# A helical minibinder against a bacterial DUF1203 protein

The binder covers a surface made largely of loops on a bacterial DUF1203 domain-containing protein, where prolines and a phenylalanine lie among histidines and charged side chains. The starting design has 67 residues and meets this surface mainly through its fourth helix.

Target sequence: MKHNFQIKGIDRANIEHLFQLDEAELAQLDAVKMMVDHKPGFPCRVSLQDAEIGEEVLLFSYDHLKVASPYKGHSPVFVRQNATTAQPQINEVPVMLRHRLLSVRAFDEQAMMQTARTVKGEQLEDTIDELFDDAQIQFLQVHNAGPGCYNCAVERV

Starting binder: GIAEVLAELRRRDPEDAETLERVVEAGTDDPDDVYRILARGAPTPARALILYDVFVAEYLLSEEAQR

Computed backbone of the complex, before any changes:
Amino acid sequence: MKHNFQIKGIDRANIEHLFQLDEAELAQLDAVKMMVDHKPGFPCRVSLQDAEIGEEVLLFSYDHLKVASPYKGHSPVFVRQNATTAQPQINEVPVMLRHRLLSVRAFDEQAMMQTARTVKGEQLEDTIDELFDDAQIQFLQVHNAGPGCYNCAVERV
Amino acid sequence: GIAEVLAELRRRDPEDAETLERVVEAGTDDPDDVYRILARGAPTPARALILYDVFVAEYLLSEEAQR
């Protein structure tokens, strides 16, 4: 591996307020509470772990790329009620990503998309290393292929 | 694997099991075909996406599906 990377999920602190809302307040934000009844099926973007059967999760629209770019965007995400922010080590790929088909989007410093790859999650380490061979690629965002929902960001380190 | 997932689902949620069985019976490993079958069979789009996530993990990307 030629390049070091670090995967980052959503910092719980940035969305902590959502866990204090009642059902009517959540509905005003188009957010929904759900009970987990499959594993996998409810990938948490805070802990970067699949939620356990019997847990509560929140489904809401998250601004995953909030910048002055035509590629600014949002996507639905699940978050476990009691998730703690994931802290992957350098070059660590969370197990949650390994059993998914992924769309990896590569962006330059102005958050303009330069390229994208569809890969099996088991190939994510090699895919990141290949994409970072291009010095113009500043960061990546990883989505589920097909449905397109956001999972995590990948930073150079 | 998918066989173990289906056995558990038949006990816990037979409607989900039936929906997943339609994909297995179709014999496809194309993710777009999988999603289309689930979308027709599931009671809601959200349910189809949950079952898609299960199928991809337990069947499409497993060693058994890659023979």

Every structure and binding effect described here is computed, and none is measured. Each step modifies the current lead and is compared with it. Substitutions are always in the binder.

## Helix 4 and the target's H38 loop

Step 1. With V54Y, predicted binding holds about level. The tyrosine keeps the valine's contact with target H38 and reaches target P40, which binder E58 now also touches. The position appears to have room for a ring but no need of one, and V54 stays.

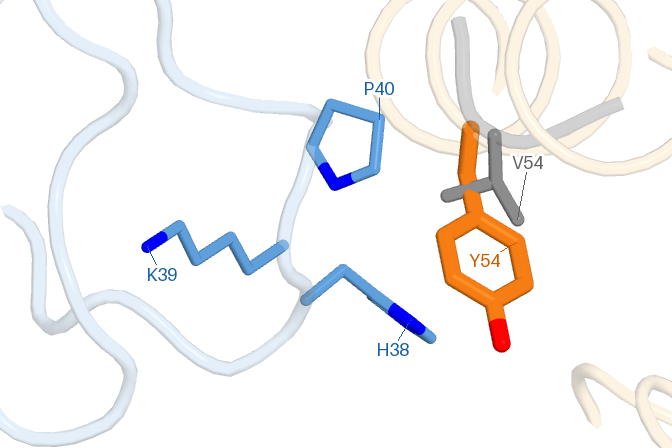
V54Y beside target H38, K39 and P40, with the old side chain gray, the new one orange and target residues blue. Dashes in these pictures mark polar contacts in a single prediction; only those that persist from model to model count as bonds in the text.

Step 2. Under R47N, modelled binding is worse. R47 forms a salt bridge with target D37 and a hydrogen bond to target H38, whereas the variant cannot be placed reliably. Asparagine probably lacks the reach and charge for this role, and the arginine is kept.

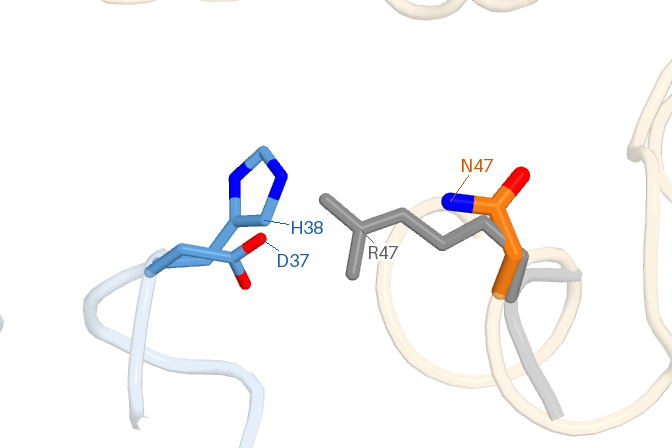
R47N, laid onto the earlier design's pose, near target D37 and H38.

Step 3. A46V gives a predicted gain in affinity. The alanine has no consistent partner, but valine packs against target M34 and L59, plausibly burying a hydrophobic patch that a methyl group cannot reach. Binder Y35 also meets target P147, and binder I50 meets target G41. This becomes the current lead.

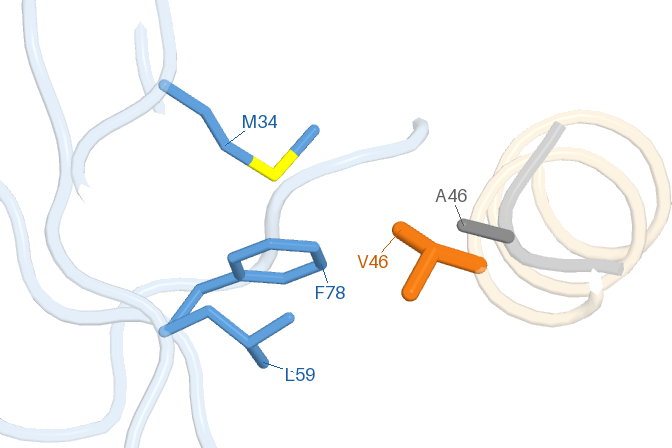
A46V with target M34, L59 and F78.

## The face toward target H99 and R100

Step 4. L9F, D53G and A57E together bring a large predicted loss. In the lead, L9 touches target H38, D53 lies against target G41 and pairs with target R100, and A57 rests on target P40 and H99. The variant has no dependable bound arrangement. Removing a salt bridge and putting charge at a packing position could both hurt, but the effects cannot be separated. None is kept.

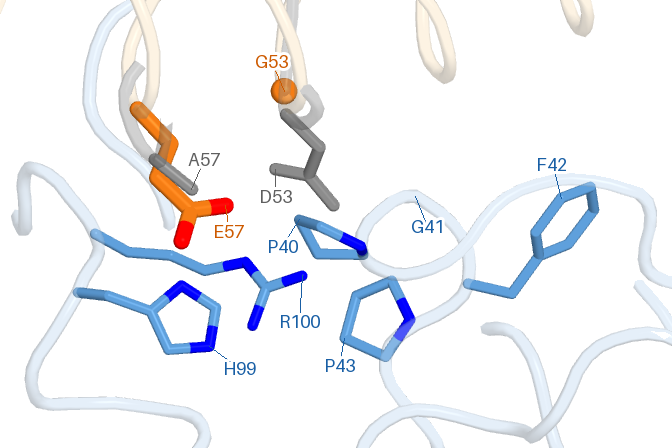
D53G and A57E among target P40, G41, F42, H99 and R100.

Step 5. E64K leaves computed affinity close to the lead's. Neither side chain has a steady target contact, which may be why reversing the charge matters so little. E64 remains.

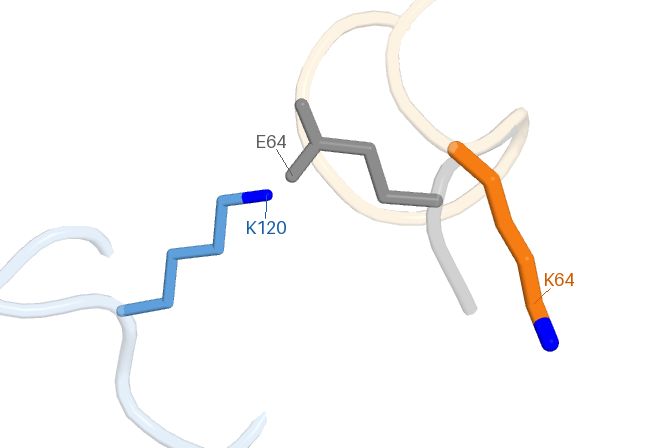
E64K near target K120.

Step 6. L61I lowers predicted affinity. Leucine touches target H99, R100, L101 and K120, while isoleucine retains only H99 and K120. Branching nearer the backbone seems to cover this stretch less well, so the leucine stays.

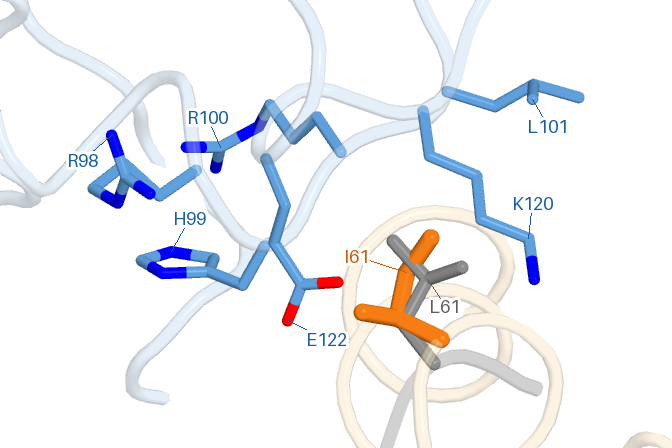
L61I facing target H99, R100, L101 and K120.

Step 7. For A57L, modelled binding worsens sharply. Alanine sits against target P40 and H99, and with leucine the complex has no trustworthy placement. A branched side chain may fit poorly in this lead, though that does not rule out every larger residue. The substitution is dropped.

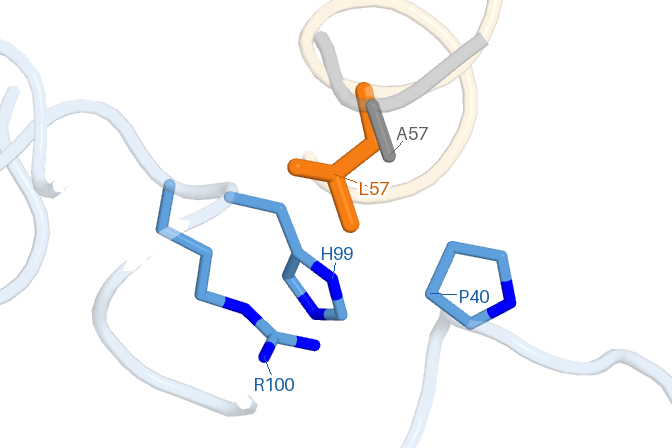
A57L next to target P40, H99 and R100.

## Helices 3 and 4 around target A145 and P147

Step 8. Under P31Y, predicted binding is better. The proline in helix 3 touches only target L101. Tyrosine keeps that contact and extends across target T118, A145 and G146. Its broad ring probably covers surface left open by proline, and the variant, which retains V46, becomes the current lead.

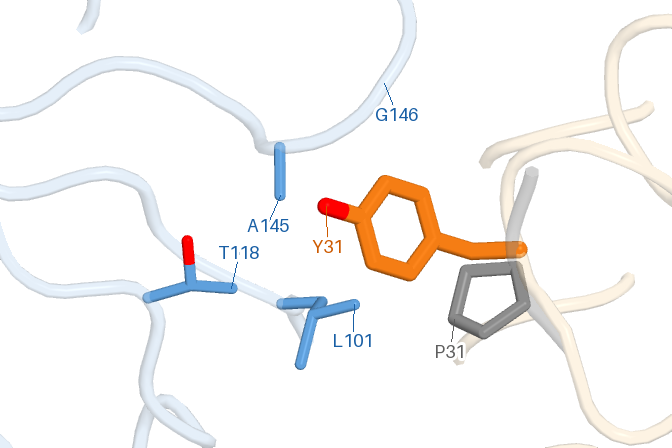
P31Y with target L101, T118, A145 and G146.

Step 9. D16F, Y52F and L61E combine for a large loss in computed affinity. F16 only grazes target H38, to which the aspartate hydrogen-bonds. F52 still packs on target P147 but lacks the hydroxyl that bonds to the backbone of target A145. E61 gives up the leucine's contacts with target H99, R100 and K120, although binder L60 picks up R100 and K120. Binder Y31 also leaves target T118, A145 and G146. No single cause can be assigned, and the set is discarded.

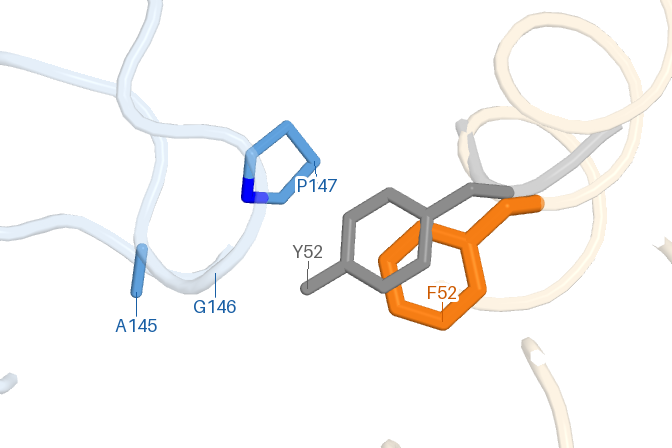
Y52F beside target A145, G146 and P147.

Step 10. L49I causes a steep drop in predicted binding. Both isomers pack against target P147, and binder I50 gains target F78, so the local contacts do not explain the drop. Farther away, binder Y31 loses target T118, A145 and G146, suggesting a shift that this particular lead tolerates badly. L49 is retained.

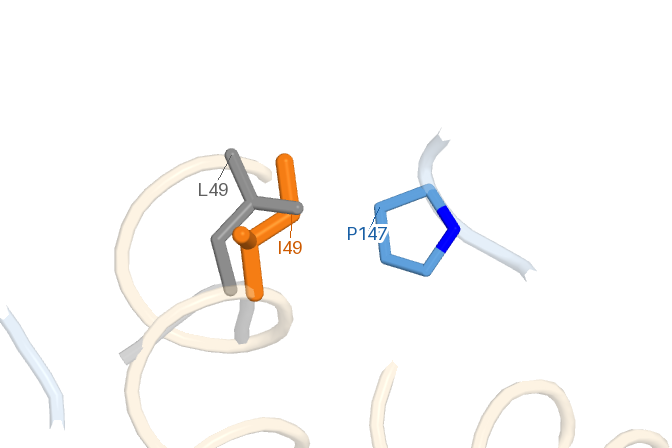
L49I against target P147.

## The middle of helix 4

Step 11. With D53E, modelled affinity falls far below the lead's. Aspartate lies against target G41 while forming its salt bridge with target R100, but the glutamate variant finds no reliable pose. Since the charge is unchanged, the extra methylene probably misplaces the carboxylate. D53 stays.

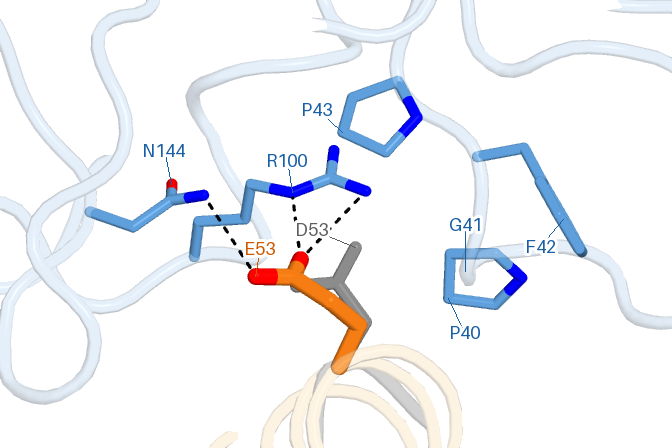
D53E among target P40, G41, F42, R100 and N144.

Step 12. I50V keeps predicted affinity roughly unchanged. Valine touches target H38, G41 and F42 just as isoleucine does, though binder V46 loses target L59. Either branched hydrophobic residue seems adequate, and the lead keeps I50.

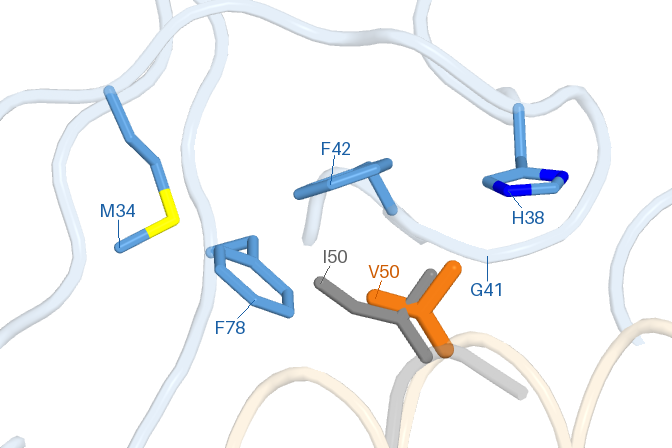
I50V with target M34, H38, G41, F42 and F78.

Step 13. For A57Y, computed binding is much weaker. Tyrosine contacts target P40 and H99, as alanine does. Binder L60 gains target R100 and K120, and binder E63 forms a salt bridge with K120, but binder Y31 comes away from target T118, A145 and G146. The ring may reseat the binder at the expense of that patch. It is not adopted here.

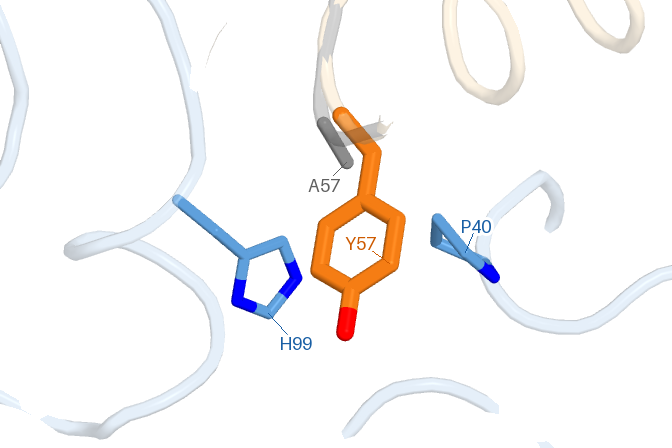
A57Y against target P40 and H99.

## The flanks of helix 4

Step 14. Under D16E, L49I and L51W, predicted binding is far worse. E16 loses the hydrogen bond to target H38 while remaining near the like charge of target D37. I49 still meets target P147, and W51, like the leucine, only brushes target H38. Binder I50 gains target F78 and binder Y31 loses target T118 and A145, echoing step 10. L49I alone could therefore account for the loss, leaving the other effects unknown. The lead is unchanged.

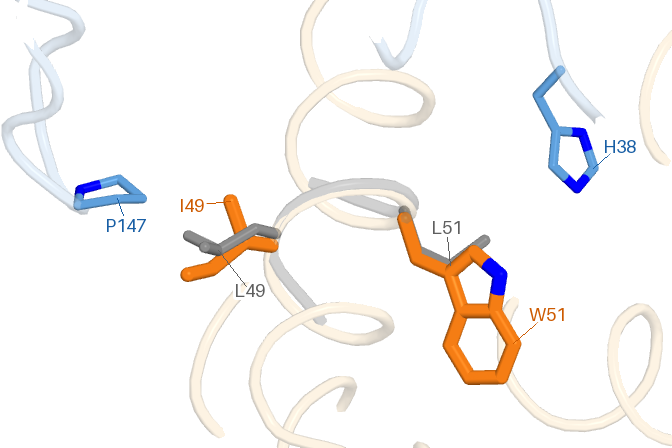
L49I and L51W with target H38 and P147.

Step 15. L9H gives approximate parity in predicted affinity. Leucine in helix 1 packs against target H38, whereas histidine hardly reaches it. This contact seems to contribute little, and L9 is left in place.

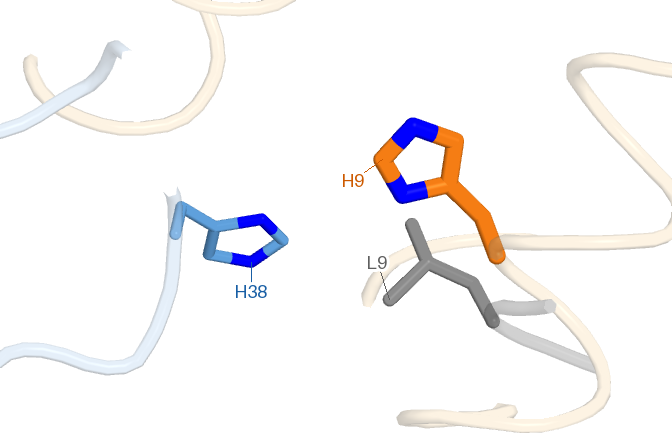
L9H near target H38.

Step 16. V24A, Y31L and A57Y together raise modelled affinity over the lead. Position 24 has no steady target contact before or after. L31 only skims target L101, giving up the tyrosine's wider patch, while Y57 packs on target P40 and H99. Binder L60 gains target H99, and the hydrogen bond to target H38 passes from binder D16 to D13. Binder L9 leaves H38, and E15 replaces D13 as an acidic neighbor of target D37.

A57Y alone is strongly unfavorable in step 13, so its effect depends on the accompanying substitutions. The two tyrosines may favor incompatible seatings, a conflict that L31 would relieve, but a role for V24A cannot be excluded. All three enter the current lead.

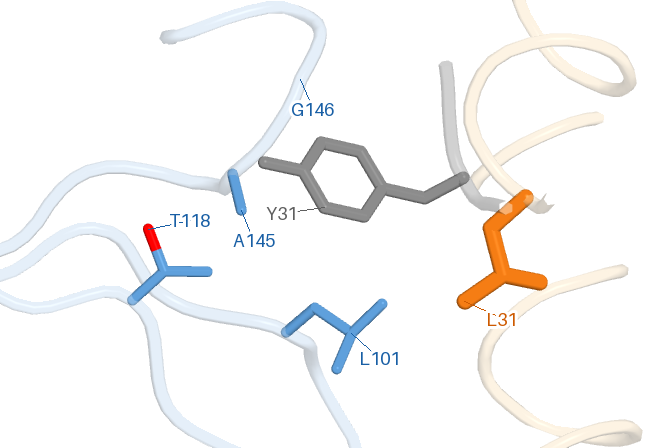
Y31L beside target L101, T118, A145 and G146.

Step 17. With G41V in binder helix 3, computed binding is essentially unaffected. Neither residue holds a target contact. Elsewhere, binder D16 regains its bond to target H38, binder L49 touches target C149, and binder L60 leaves target H99. These shifts have little net effect, and the glycine stays.

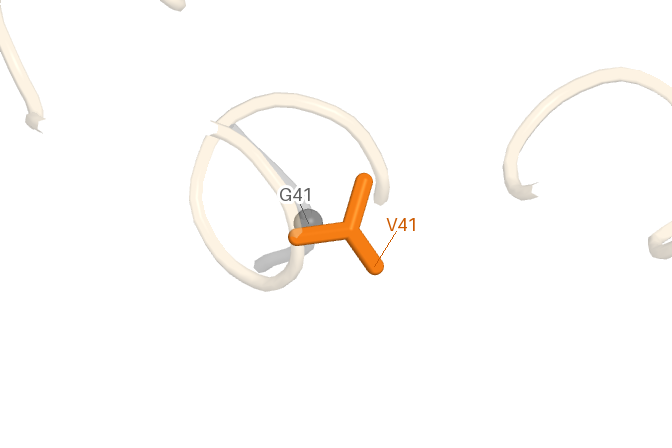
G41V on the binder, with no target residue close enough to draw.

Step 18. L49I, applied to this lead, leaves predicted binding about the same. Target P147 remains its partner. Binder D16 bonds to target H38 and binder R67 pairs with target E122, while binder I50 loses H38 and binder L60 loses target H99. The contrast with step 10 suggests that the earlier penalty depends on the Y31 patch, which this lead no longer uses. L49 is kept.

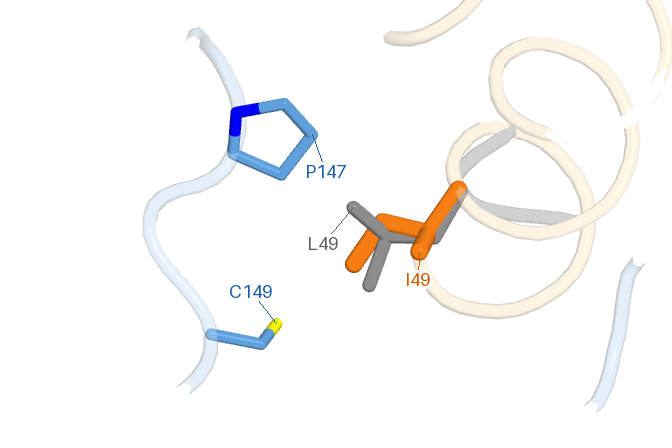
L49I with target P147 and C149.

## What this target asks of a binder

The best design comes from step 16 and carries V24A, Y31L, A46V and A57Y. Its interface is confidently modelled, and it is predicted to bind far better than the start.

Final binder: GIAEVLAELRRRDPEDAETLERVAEAGTDDLDDVYRILARGAPTPVRALILYDVFVYEYLLSEEAQR

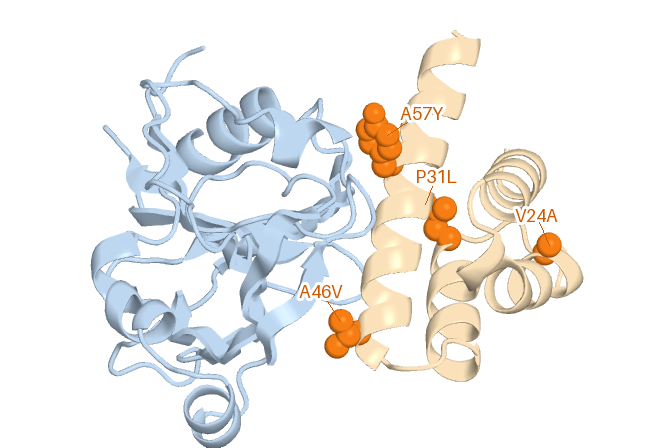
The whole final complex, with the target pale blue, the binder pale orange and side chains that differ from the start as orange spheres.

The predictions favor an interface carried by helix 4, with charged anchors of the proper length: arginine at binder position 47 for target D37 and H38, and aspartate at 53 for target R100. Around them, they favor valine at 46 against target M34 and L59, and isoleucine or valine at 50 over target H38, G41 and F42. Binder Y35, L49 and Y52 cover target P147, with leucine the safer choice at 49. Leucine is also preferred at 61, although binder L60 is what covers target H99, R100 and K120 in the final model.

Positions 31 and 57 are best chosen together. The models favor Y31 with A57, and more strongly Y57 on target P40 and H99 when accompanied by L31 and A24. They argue against combining both tyrosines, shortening R47 to asparagine, lengthening D53 or, in the setting tested, placing leucine at 57. The single substitutions tried at binder positions 9, 41, 54 and 64 make little predicted difference.